# Refining a minibinder against a clostridial DUF2508 protein

The target is a DUF2508 domain-containing protein from Clostridium, possibly just one domain of it. The site is a largely helical surface that mixes aliphatic and aromatic side chains with polar and charged ones.

Target sequence: MVIDDFMNKRNEMTKEELLISIEEVVKELEAIRNYFDNVSDAKLIEVAVYTEAAIKSKYDFLLKEAKKRGINSGRIA

The starting binder, 85 residues long, meets this surface with two helices: MSPKQRRDRRSRRTVRTGSIRVIASLENHIRFFRSLQREDPGSRTINRYIRENERAKARLEALIVRIDAADAAADAAAGLPPDDN

Here is the predicted structure of the unmutated complex.
Amino acid sequence: MVIDDFMNKRNEMTKEELLISIEEVVKELEAIRNYFDNVSDAKLIEVAVYTEAAIKSKYDFLLKEAKKRGINSGRIA
Amino acid sequence: MSPKQRRDRRSRRTVRTGSIRVIASLENHIRFFRSLQREDPGSRTINRYIRENERAKARLEALIVRIDAADAAADAAAGLPPDDN
Repeated sequence: MVIDDFMNKRNEMTKEELLISIEEVVKELEAIRNYFDNVSDAKLIEVAVYTEAAIKSKYDFLLKEAKKRGINSGRIA
Repeated sequence: MSPKQRRDRRSRRTVRTGSIRVIASLENHIRFFRSLQREDPGSRTINRYIRENERAKARLEALIVRIDAADAAADAAAGLPPDDN
């Protein structure tokens, strides 16, 4: 079915799409740090730590994908 | 309202705004991982990532509720009418 073919092609990211996605996640992580900067409440600090870890999961996935494809990760922070 | 109360409210509003934006990011990440889960439903790693993101979202939603309650309590103490936001 045509829809299934489209979805299969969409599951394989290009090199450029992968690098852009990594840059986007890095910006999201920076935003989280800025939003929760100066927080002294321990419960808010705990929330911030768990949230950063959750967002980082996409970063970790994308980095593993780049390494599998042999993409130069020297430009990835 | 005292200078301290103004600083505390500004801090809560900043965290609230950030939480809304981060929730949107978590929702996007959950959709991303769920599309991958369809292709590999037994992946322990992808399943764990989904659970971690769902949990973080729930914690931020609870945080927003607490922030709104704190702002409502501050408004009541100052004699201001309740705020719907």

All structures and binding effects here are a model's predictions, not measurements. Each variant is compared with the baseline, the best design so far.

## The central contacts and their surroundings

We begin by swapping the binder's phenylalanine 32 to alanine. Its ring, on the first helix, rests against the target's Lys58 and Phe61. With this swap, predicted association deteriorates sharply. The model finds no reliable pose, probably because a methyl group cannot cover the surface the ring did.

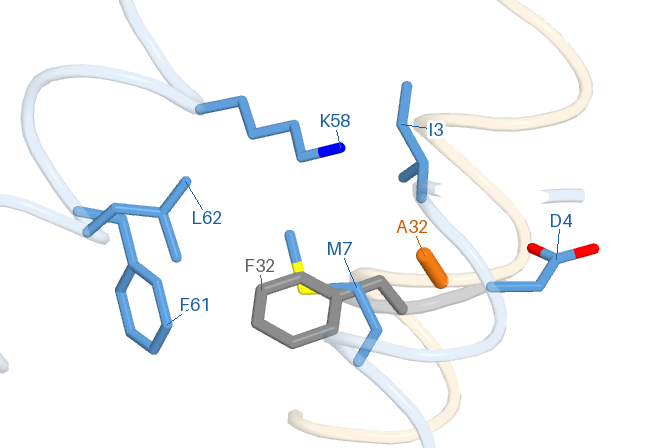
The swap of phenylalanine 32 to alanine near target Lys58, Phe61 and Leu62, with the old side chain gray, the new one orange and target residues blue. In every panel, a dashed line is a polar contact in that particular model; some don't hold up in repeat predictions, and the text doesn't count them.

Next come glycine 18 to histidine and alanine 56 to isoleucine. Gly18 grazes the target's Tyr35, while Ala56 lightly touches its Tyr50, Thr51 and Ala54. This form is predicted to perform far worse than the baseline and has no dependable placement. Both swaps add bulk where space may be tight, but either could be responsible.

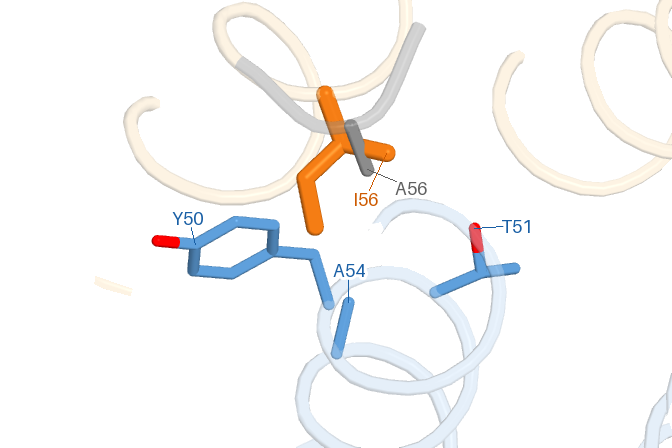
The swap of alanine 56 to isoleucine beside target Tyr50, Thr51 and Ala54.

Back at the ring that meets target Lys58 and Phe61, we try phenylalanine 32 to leucine. The computed verdict is severe impairment, with no trustworthy pose. Leucine is still hydrophobic, so the ring's size or flat shape seems to matter too.

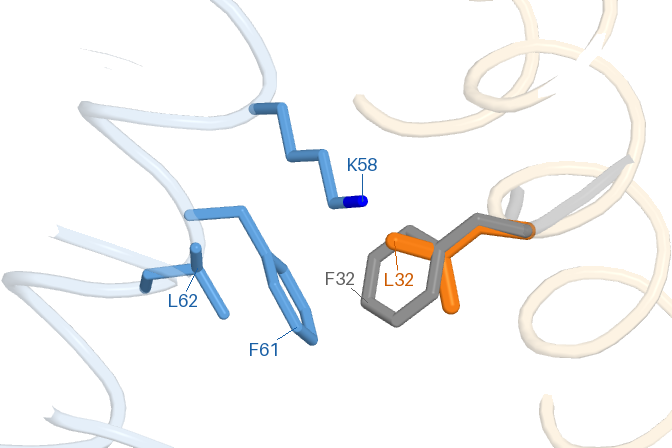
The swap of phenylalanine 32 to leucine, laid onto the earlier pose near target Lys58, Phe61 and Leu62.

Another variant combines histidine 29 to asparagine with asparagine 53 to aspartate. His29 hydrogen-bonds to the target's Glu28 and lies against its Ile55 and Lys58. Asn53, on the second helix, hydrogen-bonds to target Ser57 and the backbone of Ala54. If both swaps are made, binding is expected to be much poorer. The complex becomes uncertain. Asparagine has less reach than histidine, and aspartate cannot donate a hydrogen bond, but their effects are not separable here.

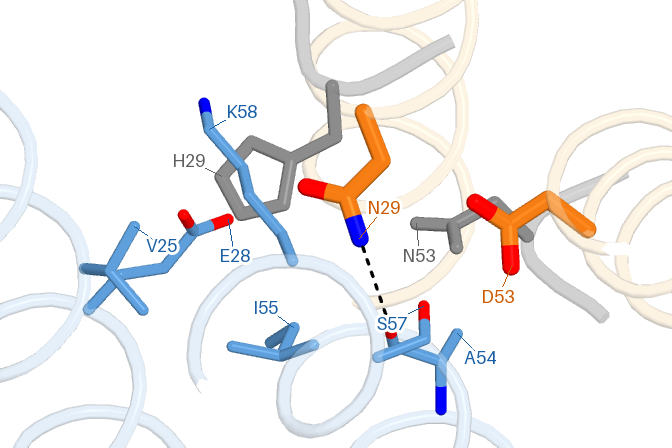
The swaps of histidine 29 to asparagine and asparagine 53 to aspartate among target Glu28, Ala54, Ile55, Ser57 and Lys58.

## Along the two binder helices

On the second helix, we swap leucine 60 to alanine, at a position that nestles against target Val47. This impairs predicted binding, though less drastically than the earlier swaps. Alanine only skims Val47, and the lost hydrophobic contact likely explains the decline. Elsewhere, binder Val15 trades target Phe36 for Leu44, binder Val22 reaches Thr51, and binder Arg59 forms a salt bridge with Glu46, evidently without compensating.

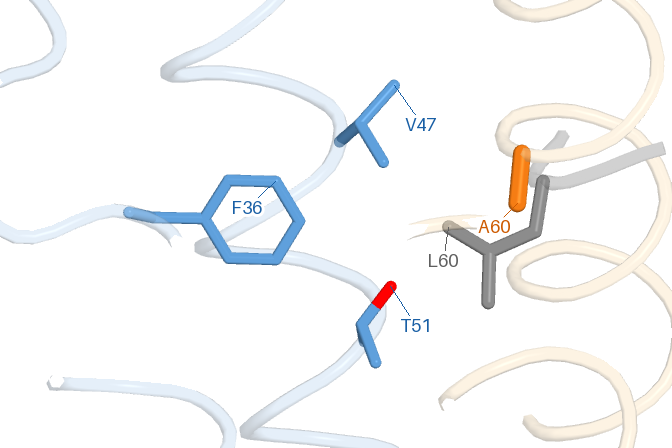
The swap of leucine 60 to alanine near target Phe36, Val47 and Thr51.

Now we pair phenylalanine 33 to leucine with asparagine 53 to histidine. Phe33 shares target Lys58 and Phe61 with its neighbour, and Asn53 bonds to target Ala54 and Ser57. With these swaps, modelled association weakens greatly, and no clear pose emerges. The missing ring, the bulkier residue at 53, or both may be the cause.

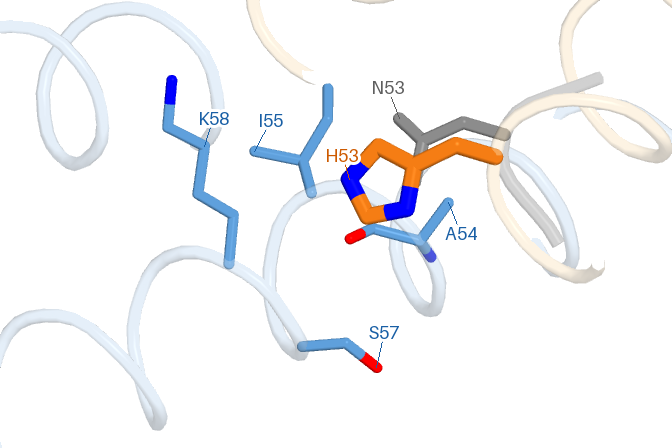
The swap of asparagine 53 to histidine near target Ala54, Ile55, Ser57 and Lys58.

The next pair is phenylalanine 33 to threonine and arginine 38 to asparagine. Phe33 leans on target Lys58 and Phe61, whereas Arg38 has no lasting target contact. This form is predicted to fall far below the baseline, and the model cannot place it reliably. Losing the ring is the likelier reason, although it is not tested alone.

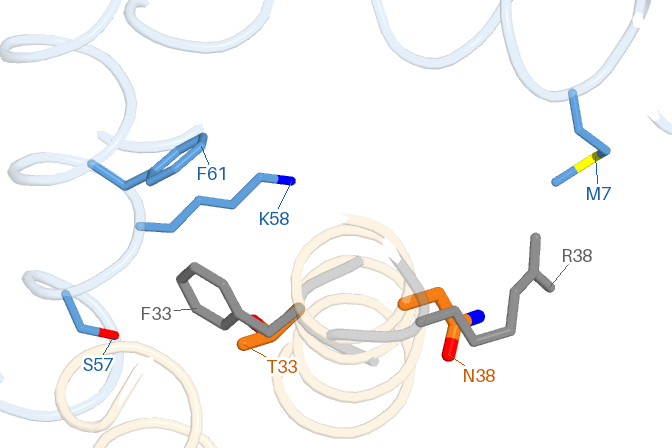
The swaps of phenylalanine 33 to threonine and arginine 38 to asparagine, laid onto the earlier pose near target Ser57, Lys58 and Phe61.

## Around target Glu28, Ala54 and Ser57

We swap histidine 29 to lysine, replacing the ring that contacts target Glu28, Ile55 and Lys58. The computed verdict is essentially no change. The binder, however, adopts a different pose, with Lys29 touching target Asp37 and hydrogen-bonding to the backbone of Phe36 and Asp37. The tie therefore does not show that lysine can do histidine's job, and the baseline stays.

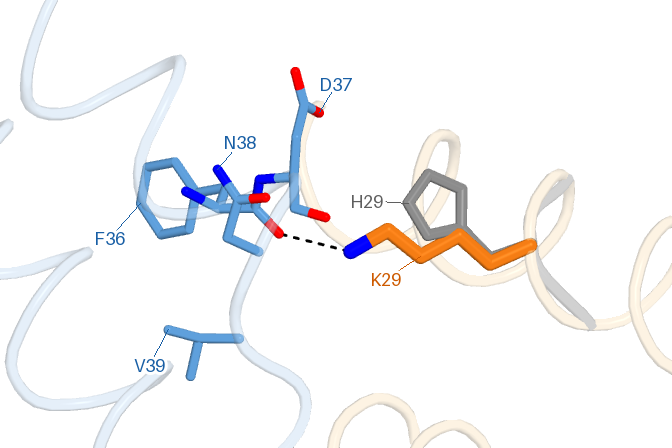
The swap of histidine 29 to lysine, with the old binder laid onto the new pose near target Phe36, Asp37, Asn38 and Val39.

Next is asparagine 53 to phenylalanine, at the amide that bonds to target Ala54 and Ser57. If this swap is made, binding is expected to be far poorer. No convincing complex forms in the model. A large nonpolar ring cannot make those hydrogen bonds and may crowd the target helix.

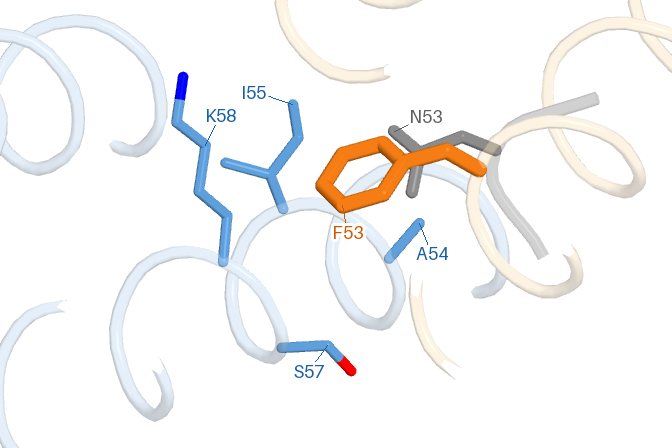
The swap of asparagine 53 to phenylalanine near target Ala54, Ile55, Ser57 and Lys58.

We then combine arginine 38 to histidine with asparagine 53 to glutamine. Of the old residues, only Asn53 steadily engages the target, at Ala54 and Ser57. Together the swaps badly impair predicted binding and leave the pose unresolved. Glutamine keeps the amide but lengthens it, so precise reach may matter, although the swap at 38 could contribute.

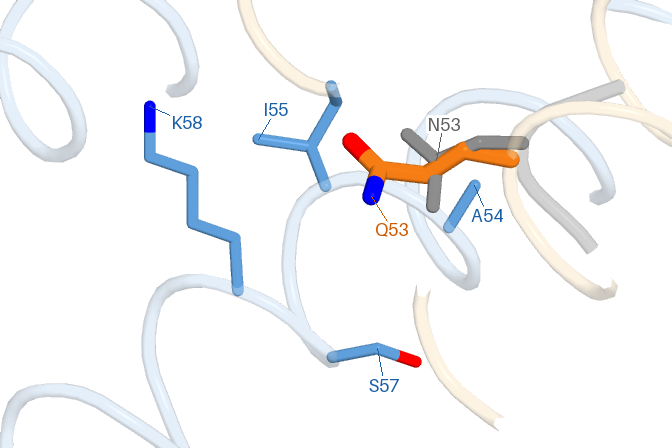
The swap of asparagine 53 to glutamine near target Ala54, Ile55, Ser57 and Lys58.

One position earlier, we try glutamate 52 to arginine. The glutamate only brushes target Ala54 and Ser57. With this swap, predicted association improves, and the variant becomes the baseline. Arg52 lies against Ala54 and hydrogen-bonds to Ser57, which binder Asn53 relinquishes. Binder Phe33 also reaches Ser57. Arginine's long stem and hydrogen-bond donors plausibly turn a marginal position into a useful one.

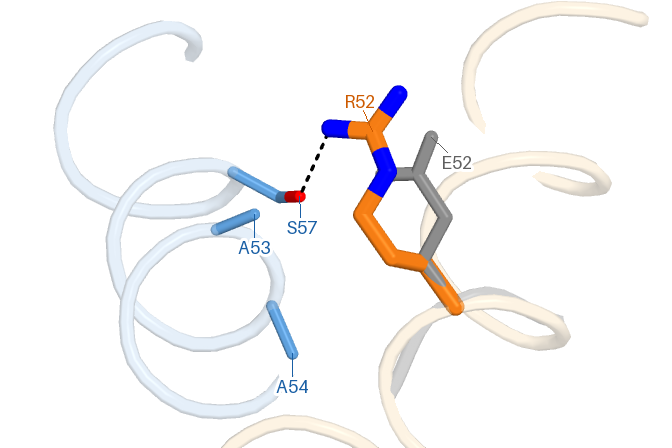
The swap of glutamate 52 to arginine beside target Ala53, Ala54 and Ser57.

With Arg52 in place, we swap histidine 29 to leucine. Here the histidine touches target Val25, Ile55 and Lys58 and hydrogen-bonds to Glu28. This form is predicted to perform much worse than the baseline, with no settled pose. Leucine offers packing but no hydrogen bond, and the original pose seems to need both from a compact ring.

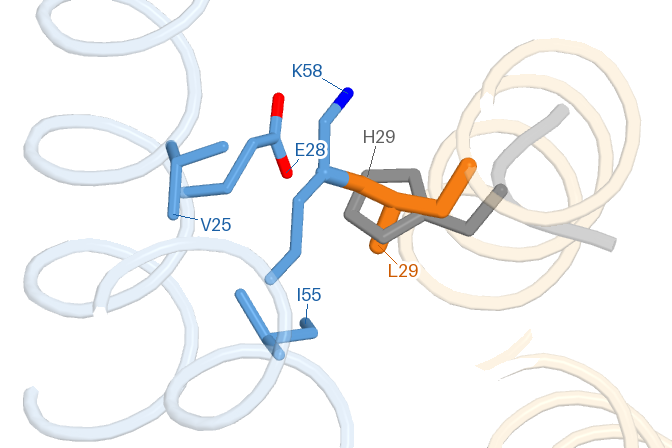
The swap of histidine 29 to leucine among target Val25, Glu28, Ile55 and Lys58.

## The target's Phe61 and Tyr35 patches

Next comes leucine 36 to valine, at a binder position resting on target Phe61. The computed verdict is improvement, and Val36 joins Arg52 in the baseline. Valine still meets Phe61, while binder Leu60 loses touch with target Val47. These contacts do not explain the gain.

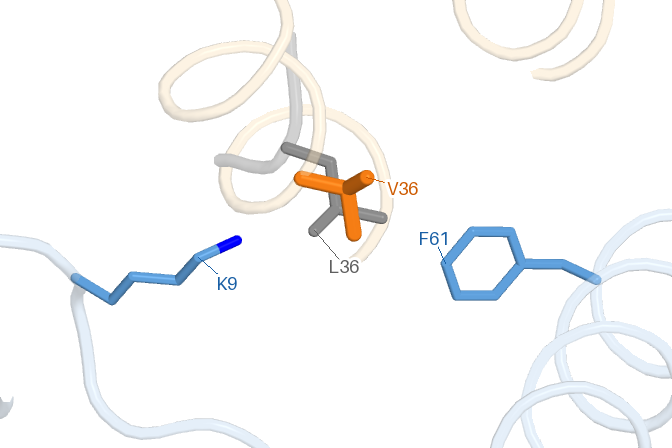
The swap of leucine 36 to valine near target Lys9 and Phe61.

We now swap phenylalanine 32 to glutamine. In this baseline the ring contacts target Met13 as well as Lys58 and Phe61. If the swap is made, binding is expected to be much poorer. Gln32 hydrogen-bonds to Lys58, binder Tyr49 gains contact with target Phe61 and a hydrogen bond to Lys64, and binder Leu60 returns to Val47. These additions apparently cannot replace the aromatic packing.

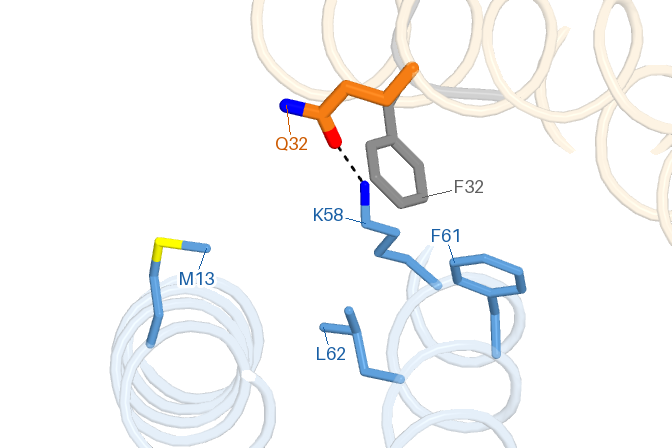
The swap of phenylalanine 32 to glutamine among target Met13, Lys58, Phe61 and Leu62.

Earlier on the first helix, we combine arginine 21 to lysine with valine 22 to leucine. Arg21 lies against target Tyr35 and hydrogen-bonds to it, while Val22 touches target Ile32 and Tyr35. The pair improves predicted binding, and both swaps enter the baseline.

Lys21 scarcely meets Tyr35, and Leu22 spans target Ile32 and Thr51. Binder Ser25 settles against target Glu28, binder Arg59 forms a salt bridge with Glu46, and binder Leu60 regains Val47, though binder Leu26 leaves Ile55. The longer leucine may seat the helices better, but neither swap can be credited alone.

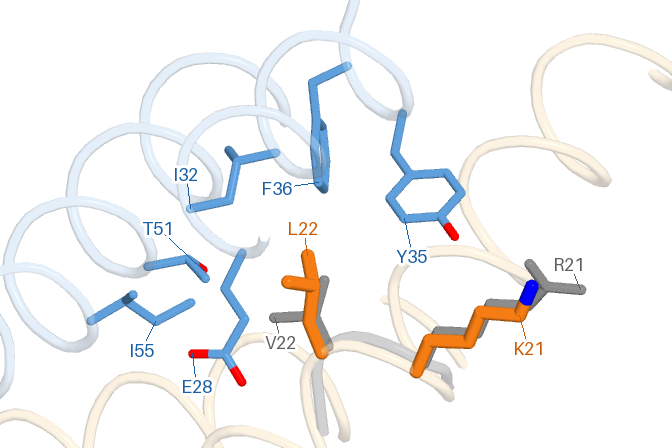
The swaps of valine 22 to leucine and arginine 21 to lysine near target Glu28, Ile32, Tyr35 and Thr51.

We also try phenylalanine 32 to tyrosine with alanine 56 to leucine. Phe32 sits against target Met13, Lys58 and Phe61, and Ala56 grazes target Tyr50, Thr51 and Ala54. With these swaps, modelled association deteriorates sharply, and no credible pose remains. The added hydroxyl may fit poorly, or the leucine may crowd the target; this variant cannot say which.

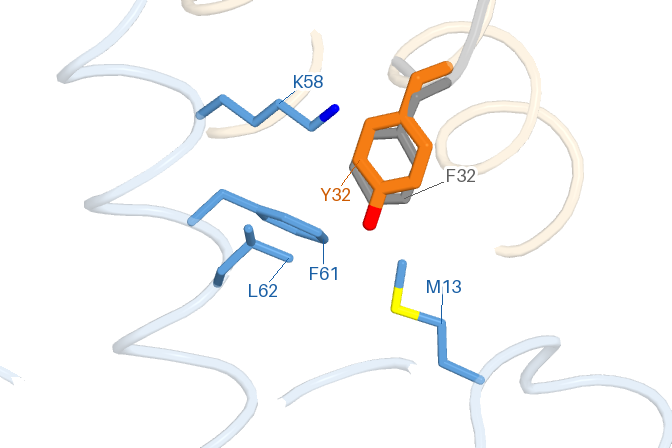
The swap of phenylalanine 32 to tyrosine among target Met13, Lys58, Phe61 and Leu62.

## What this target wants

The best design carries Lys21, Leu22, Val36 and Arg52. It is predicted to bind far better than the start, with a confidently modelled interface.

Final sequence: MSPKQRRDRRSRRTVRTGSIKLIASLENHIRFFRSVQREDPGSRTINRYIRRNERAKARLEALIVRIDAADAAADAAAGLPPDDN

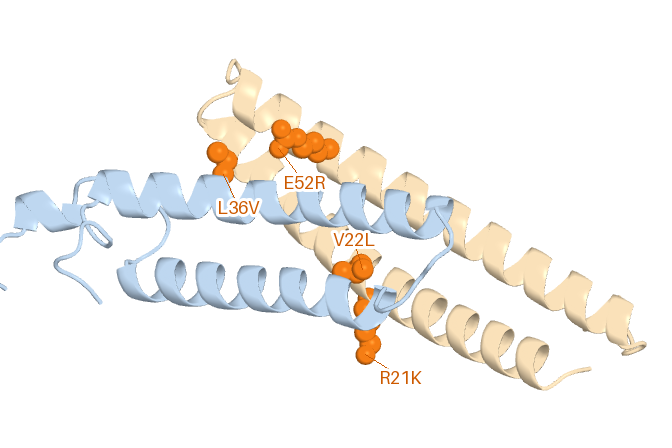
The whole final complex, with the target pale blue, the binder pale orange and the side chains that differ from the start as orange spheres.

The predictions favor phenylalanine at binder position 32, against target Met13, Lys58 and Phe61; alanine, leucine and glutamine all fall well short. Phe33 also appears worth keeping, though it is only replaced in paired swaps. Valine is preferred over leucine at nearby position 36.

The favored polar contacts are binder His29 with target Glu28, binder Asn53 with the Ala54 backbone, and binder Arg52 with Ser57. Farther along, the predictions favor binder Leu60 against target Val47, and Leu22, accompanied by Lys21, against target Ile32 and Thr51.

They argue against trimming Phe32 or Leu60, and against nonpolar replacements at 29 and 53. More tentatively, since the evidence comes from paired swaps, they favor keeping binder positions 18 and 56 small.